# Designing a minibinder against a Bacteroidota helix-turn-helix domain protein

The target is a helix-turn-helix domain protein from Bacteroidota.

Target sequence: MDAIQNTKEKDTTWLEDAKWRQANAEWLDLSAAIAIKILRYLREHKTTQKELADRLGFSPQYVNKIVKGSENLTLETICKIQKALGIIIIEVPGFMHKDELEPELPLSDNYTL

Starting binder sequence: MKKIKGEFTRKEKDYIEGIYSYFEGNGILISFLLSILSEASSFESFIELLEKAEEQGSEEAAAILYGLDDYGYEYDFDEEEEEEEEEEQ

A model of the two together, with the target as the first chain:
């Protein structure tokens, strides 16, 4: 499939890969941390990667890549995972600053948990 | 990797190396795995250290234990041994 590109990258990869990982360390660390939270959830709830894949509509192979922690996830994918598991994986500092995230004044009192 | 101290059988060492390869793309988990291995005196001690860390709230320990239960233990021996034995014929 991608034999030509794989061959090119292997010719020069050890140094270029190290430089690339260093330049991308911040999001690689985020990807690793996200995977850890997913794996912890799966362990606590005895959920297989196949079950997670089914919930998300992903292939089991893609879920496996996600949980290994080197996949550059889109925000959309992260949100899908958060919904499927019912957990918070990432937050933006200050995003939850307003008290309106507390269920004290919904748009309607009929929507109370 | 070759700094695994303590009493590990050859099969246990191969198994741990498989787990290392499994998580190799995750630098946080790899660093944690290596720190636990440096403290472990045996495979049983390695598992006990992971379980204690998980009880103390370590997410890294929980993740590694999940991988051990889901992929690592079943991956290393039962299937690999059968494959090689049949190919020699």
């Amino acid at each position: 499939m991608d034999a030509i590109q794989n061959t090119k990258e292997k010719d020069t990869t050890w140094l270029e890969d190290a430089k690339w990982r260093q330049a991308n360390a911040e999001w690689l660390d985020l990807s690793a941390a996200i995977a850890i939270k997913i794996l912890r959830y799966l362990r606590e709830h005895k959920t297989t990667q196949k079950e997670l894949a089914d919930r998300l509509g992903f292939s089991p192979q893609y879920v496996n890549k996600i949980v290994k922690g080197s996949e550059n996830l889109t925000l959309e994918t992260i949100c899908k995972i958060q919904k499927a598991l019912g957990i918070i994986i990432i937050e933006v500092p200050g995003f939850m600053h307003k008290d309106e995230l507390e269920p004290e004044l919904p748009l309607s009192d009929n929507y109370t948990l | 990797m070759k700094k695994i101290k303590g009493e590990f059988t050859r099969k246990e060492k191969d198994y741990i190396e498989g787990i290392y390869s499994y998580f190799e793309g995750n630098g946080i988990l790899i660093s944690f795995l290596l720190s636990i291995l440096s403290e472990a005196s045996s495979f049983e001690s390695f598992i006990e250290l992971l379980e204690k860390a998980e009880e103390q709230g370590s997410e890294e320990a929980a993740a590694i234990l999940y991988g051990l239960d889901d992929y690592g233990y079943e991956y290393d021996f039962d299937e690999e041994e059968e494959e090689e034995e049949e190919e020699e014929q």

All structures and binding effects described here come from prediction, not from laboratory measurement.

## The binder's helices and the target's nonpolar patch

Carrying Ile28Lys/Leu29Met/Ala63Lys/Tyr71Phe, the binder is predicted to bind far more weakly than the starting design, which remains the current lead. No reliable pose emerges. Binder Ile28, Leu29 and Ala63 normally cover a nonpolar patch formed by target Ala32, Ala33, Ile36 and Leu39, while Tyr71 makes no steady contact. Placing lysines on this patch is probably costly, though no mutation is tested separately.

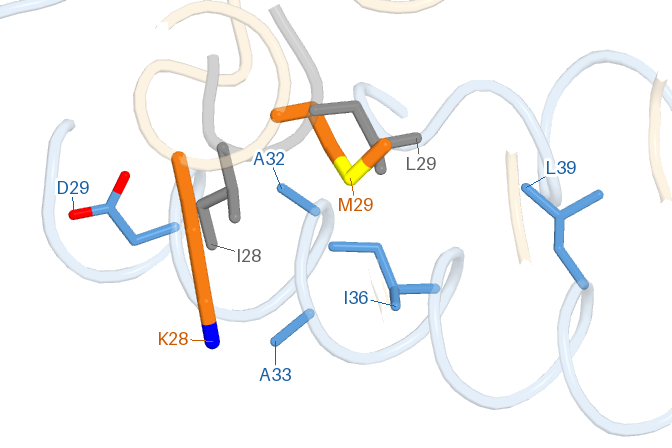
Ile28Lys and Leu29Met overlaid on the earlier pose near target Ala32, Ala33 and Ile36, with old side chains gray, new ones orange and target residues blue. In every panel, a dashed line is a polar contact in that particular model; only those that persist from model to model count as bonds in the text.

Introduced into this binder, Ile16Leu is a neutral change for predicted binding. Neither side chain keeps contact with the target from this position in the first helix, and Ile16 stays.

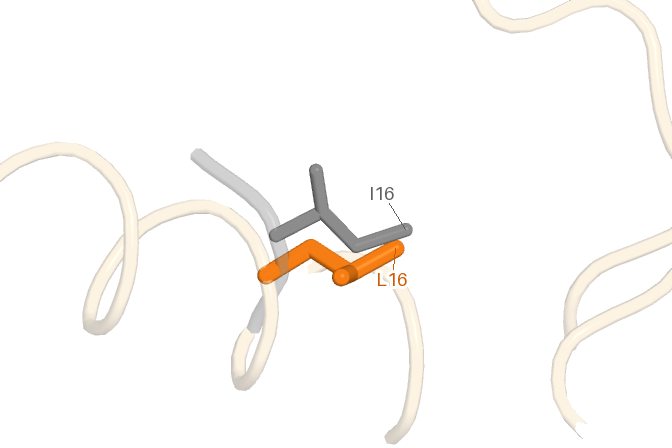
Ile16Leu, with no target residue close enough to draw.

With Leu65Asn/Tyr66Glu in place, the binder is expected to hold the target more loosely, so the pair is dropped. Both positions in its fourth helix keep their packing partners: target Arg43 for residue 65, and Leu39, Leu42 and Arg43 for residue 66. However, the tyrosine's hydrogen bonds to the backbone of target Thr47 and Gln49 disappear. Glutamate is shorter and charged, and probably suits the leucines less well than an aromatic ring.

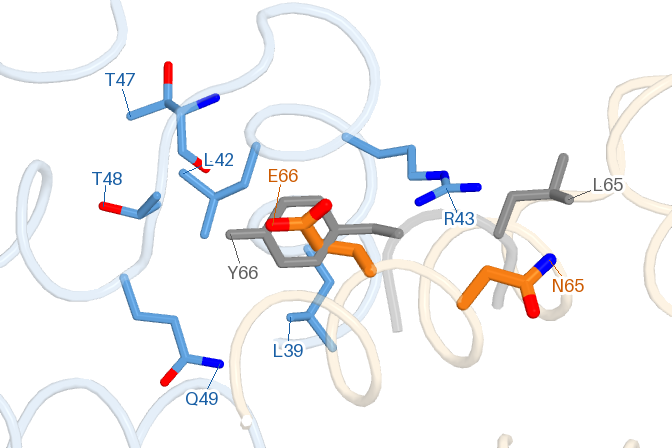
Tyr66Glu and Leu65Asn beside target Leu39, Leu42, Arg43, Thr47 and Gln49.

The Tyr15Leu variant forms a stronger modelled interaction and becomes the current lead. Position 15 has no steady target contact before or after, so its contacts do not explain the gain. An effect on the seating of the binder's first helix is possible.

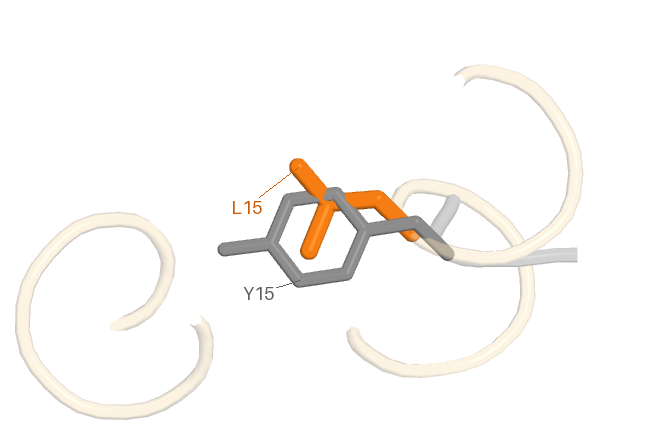
Tyr15Leu, with the old binder overlaid on the new pose and no target residue near enough to show.

Lys2Arg/Tyr22Leu/Phe23Leu/Leu65Ile is a large setback for predicted binding, leaving no dependable pose, and is discarded. In the current lead, binder Tyr22 hydrogen-bonds to target Gln49 and Asn64 and rests against Lys68. Phe23 meets target Leu39, Leu65 meets Arg43, and Lys2 has no steady partner. The leucines remove both rings and the hydroxyl, which may cost reach and polar contact together.

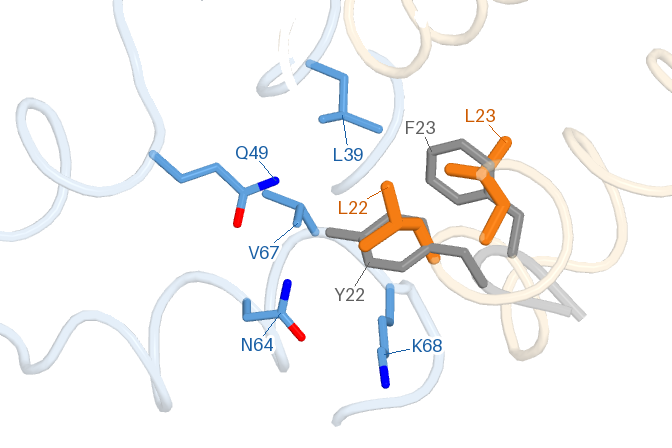
Tyr22Leu and Phe23Leu near target Leu39, Gln49, Asn64 and Lys68.

Given Leu34Ile/Glu60Gln/Ala63Ser/Tyr66Leu, the binder is computed to bind far more loosely, with no settled placement, and the current lead stands. Binder Leu34 has no steady contact, and Glu60 only grazes target Ile36. The likelier causes are serine bringing a hydroxyl against target Ile36 and Leu39, and leucine lacking the group with which Tyr66 bonds to the target backbone.

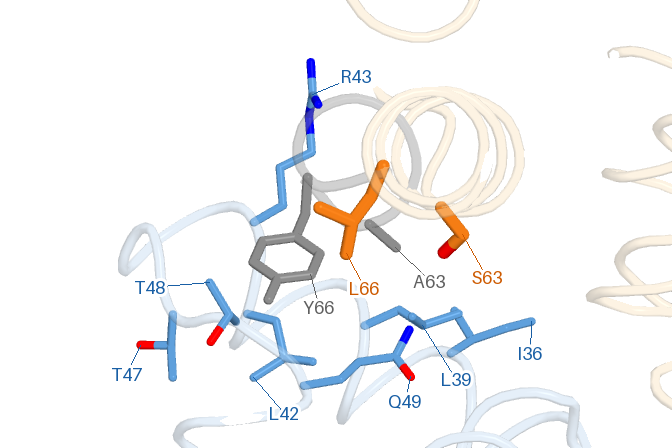
Tyr66Leu and Ala63Ser near target Ile36, Leu39, Leu42, Arg43 and Gln49.

With Asn26Ile/Leu29Gln, the predicted interaction is much weaker and its geometry uncertain, so neither mutation is kept. Asn26, in a binder loop, hydrogen-bonds to the backbone of target Ala32 and Lys68, which an isoleucine side chain cannot do. Glutamine meanwhile puts a polar amide where Leu29 lay against target Ile36. Either mismatch could be responsible.

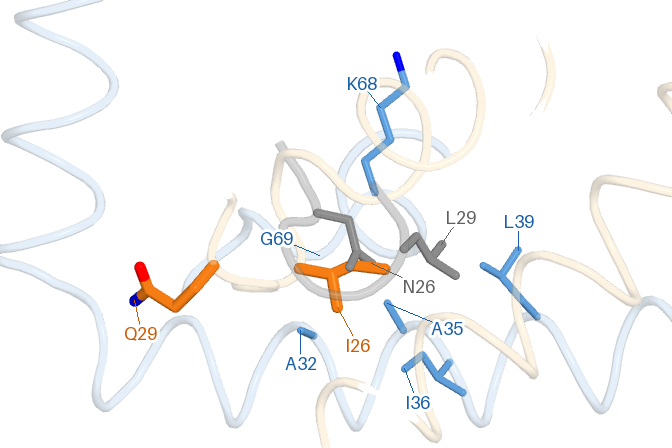
Asn26Ile and Leu29Gln near target Ala32, Ile36 and Lys68.

## Around the target's lysines and arginines

Phe23Tyr/Ala62Phe is a major setback in the prediction, yields no credible pose and is set aside. Binder Phe23 lies against target Leu39, and Ala62 against Arg40. One mutation adds only a hydroxyl and the other a whole ring, but this trial cannot separate their effects.

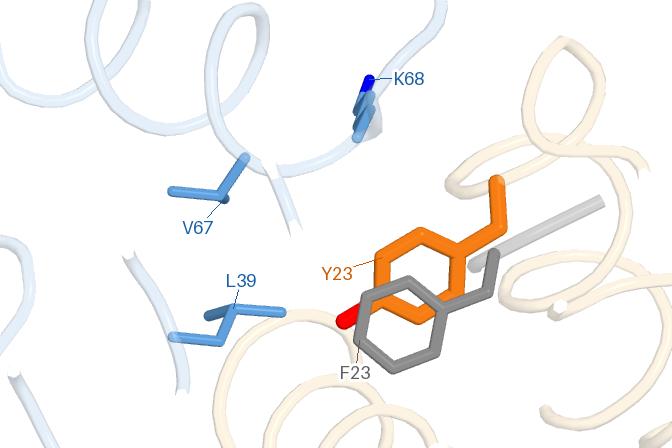
Phe23Tyr near target Leu39, Val67 and Lys68.

Once Glu51Leu/Glu59Asp is introduced, the binder is predicted to bind more tightly, and this variant becomes the current lead. Asp59 preserves the glutamate's packing and salt bridges with target Lys37 and Arg40. Leu51, in the binder's third helix, brushes target Arg43, where Glu51 had no steady contact. The shorter acid may form its bridges with less loss of flexibility, but neither mutation can be credited alone.

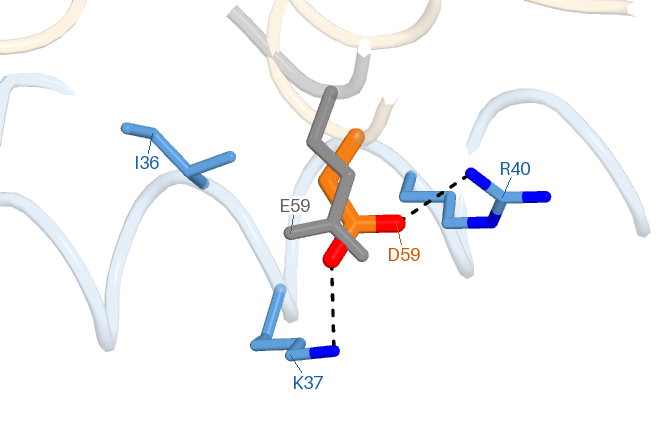
Glu59Asp beside target Ile36, Lys37 and Arg40.

Carrying Asp14Glu/Tyr22Glu/Phe23Tyr/Gly67Val, the binder forms a stronger predicted interaction, and all four mutations pass into the current lead. Glu22 gives up the tyrosine's hydrogen bond to target Asn64 but gains a salt bridge with Lys68. Tyr23 stays against target Lys68 and leaves Leu39, which the new Val67 now touches. Position 14 remains without steady contact, and binder Asp69 loses its salt bridge to target Arg43. The new charge pair and nonpolar packing plausibly outweigh the losses. Tyr23 is evidently acceptable, at least in this company.

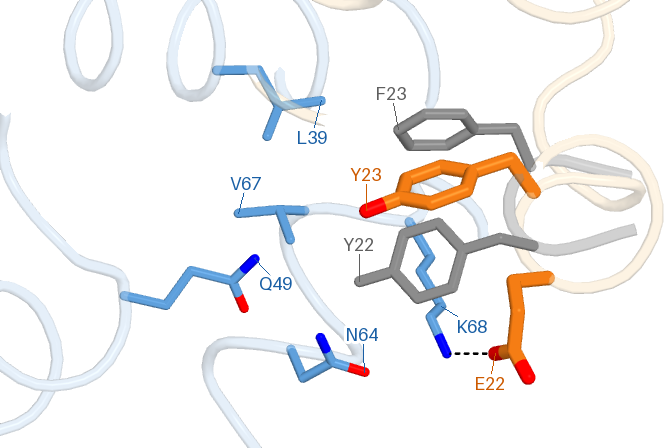
Tyr22Glu and Phe23Tyr near target Leu39, Gln49, Asn64 and Lys68.

Introduced alone, Ala62Phe sharply worsens predicted binding and leaves no trustworthy pose, so alanine stays. Its methyl group sits directly against target Arg40, apparently with no room for a ring. This mutation could by itself account for the earlier result with Phe23Tyr/Ala62Phe.

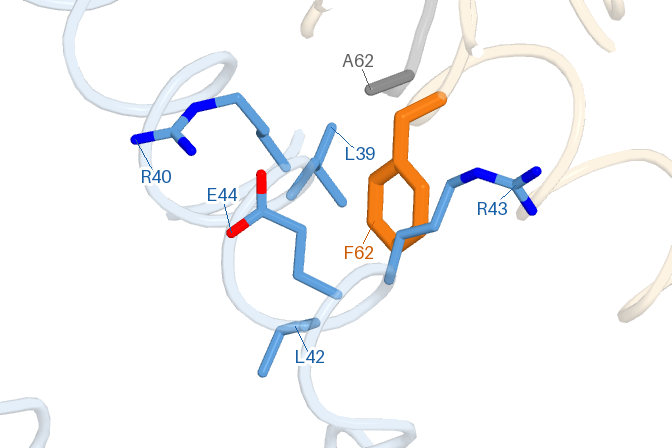
Ala62Phe overlaid on the earlier pose near target Leu39, Arg40 and Arg43.

## The periphery and the central contacts

With Glu82Ala, the binder is expected to bind much as before, and the current lead is unchanged. This position in its acidic tail has no steady target contact in either form. Binder Ile28 picks up a contact with target Asp29, without evident benefit.

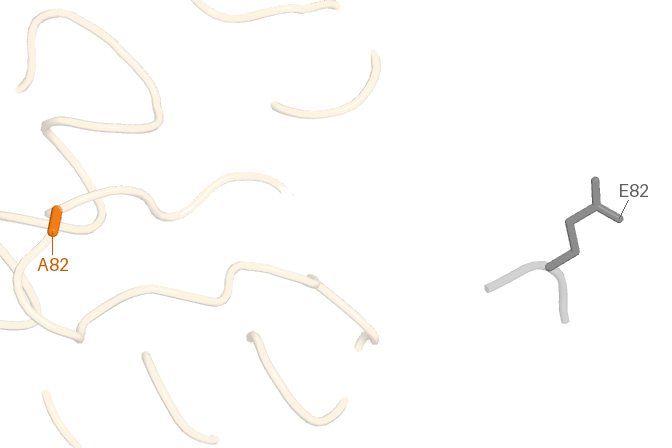
Glu82Ala, with the old binder overlaid on the new pose and no target residue within drawing range.

Carrying Ile36Val in its second helix, the binder roughly matches the current lead in modelled binding. Neither residue steadily touches the target, so the lost carbon seems to matter little. The binder keeps its isoleucine.

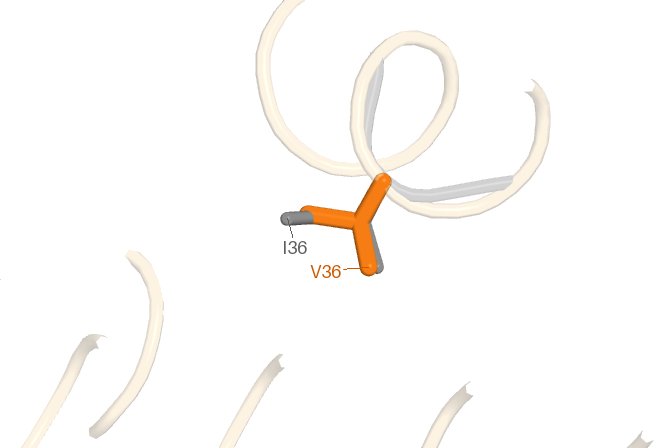
Binder Ile36Val, with no target residue nearby to draw.

Glu22Asn/Ile28His/Leu29Lys/Tyr66Phe is a severe setback for predicted binding, gives no convincing pose and is not retained. Asparagine lacks the charge that pairs with target Lys68. Histidine and lysine bring polarity to the patch around target Ala32, Ala33 and Ile36. Phenylalanine keeps the ring at position 66 but cannot hydrogen-bond to target Thr47 and Gln49. The share of each in the loss is unknown.

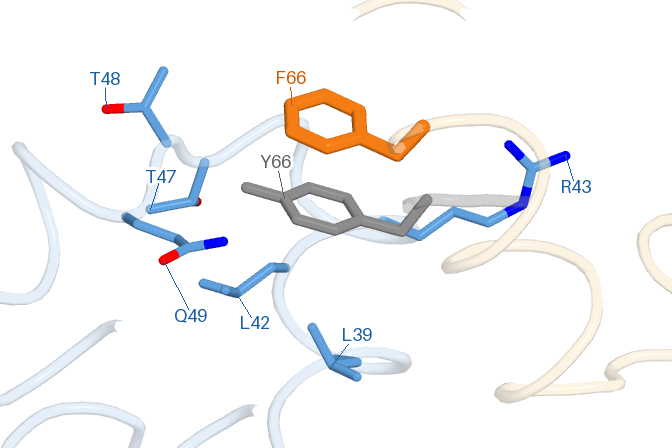
Tyr66Phe overlaid on the earlier pose near target Leu39, Leu42, Arg43, Thr47 and Gln49.

With Lys3Asn/Ala62Phe, the binder is computed to bind far more loosely, without a well-defined pose, and the pair is dropped. Binder Lys3 makes no steady target contact, so crowding of target Arg40 by Phe62 is again a sufficient explanation.

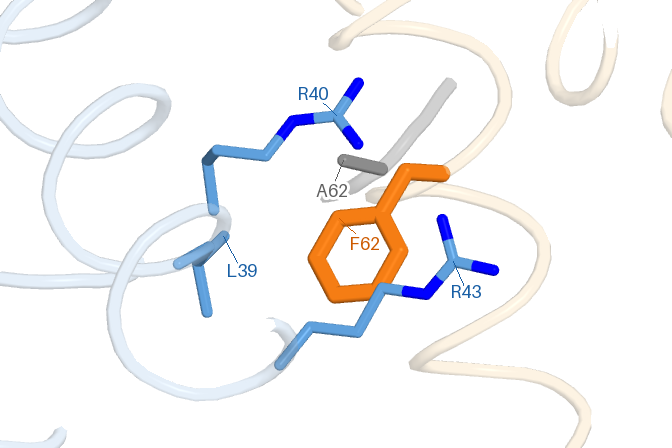
Ala62Phe near target Leu39, Arg40 and Arg43.

Carrying Glu54Arg/Asp59Asn/Glu60Ala/Ala63Leu, the binder forms a far weaker predicted interaction with no reliable placement, and the current lead holds. Arg54 turns a salt bridge with target Arg43 into a meeting of like charges, while Asn59 removes the charge serving target Lys37 and Arg40. Leu63 may also crowd target Ile36 and Leu39, whereas Glu60 had only a marginal contact to lose. These effects are not separated.

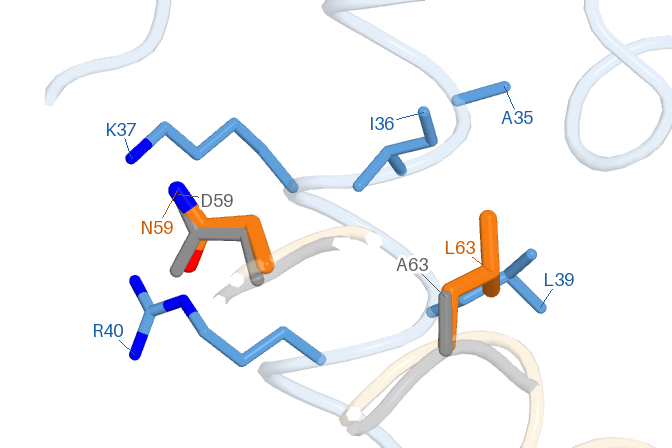
Asp59Asn and Ala63Leu overlaid on the earlier pose near target Ile36, Lys37, Leu39 and Arg40.

Ala62Leu is a large setback for modelled binding, again without a dependable pose, and is discarded. Since leucine fares as badly as phenylalanine beside target Arg40, the obstacle is probably bulk rather than aromaticity.

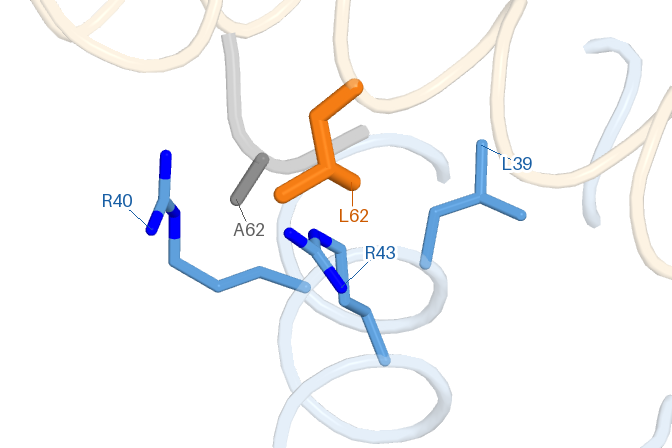
Ala62Leu near target Leu39, Arg40 and Arg43.

## What the target asks of a binder

The best design carries Asp14Glu/Tyr15Leu/Tyr22Glu/Phe23Tyr/Glu51Leu/Glu59Asp/Gly67Val. It is predicted to bind far better than the starting design, with a confidently modelled interface.

Final binder sequence: MKKIKGEFTRKEKELIEGIYSEYEGNGILISFLLSILSEASSFESFIELLLKAEEQGSDEAAAILYVLDDYGYEYDFDEEEEEEEEEEQ

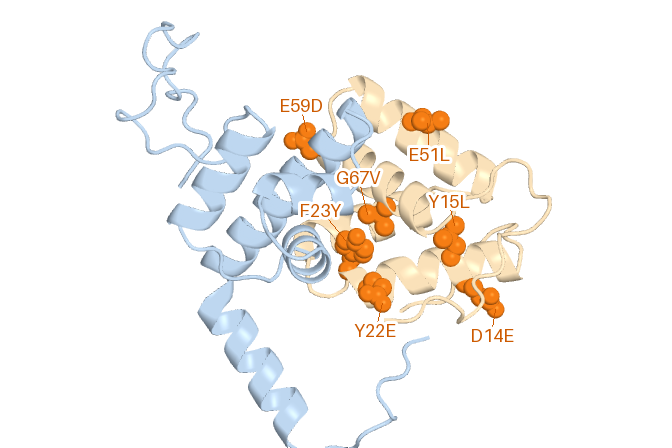
The final complex, with the target pale blue, the binder pale orange and side chains that differ from the start as orange spheres.

The predictions favor a nonpolar center bordered by acids. Binder Ile28, Leu29, Ala63 and Val67 cover target Ala32, Ala33, Ile36 and Leu39. Binder Glu22 pairs with target Lys68, Glu54 with Arg43, and Asp59 with Lys37 and Arg40, while Tyr23 and Leu65 rest against Lys68 and Arg43 respectively. Two binder residues hydrogen-bond to the target backbone: Asn26, and Tyr66, whose ring also lies against target Leu39, Leu42 and Arg43. Leucine at binder position 15 helps for reasons its contacts do not reveal.

The clearest preference is for a small residue, alanine, at binder position 62, where both larger replacements are heavily disfavored even on their own. On evidence from combined mutations, the predictions also favor keeping polar or charged groups off the nonpolar patch, preserving the side chains that bond to the target backbone, and avoiding neutral or positive replacements for the acids at positions 22, 54 and 59.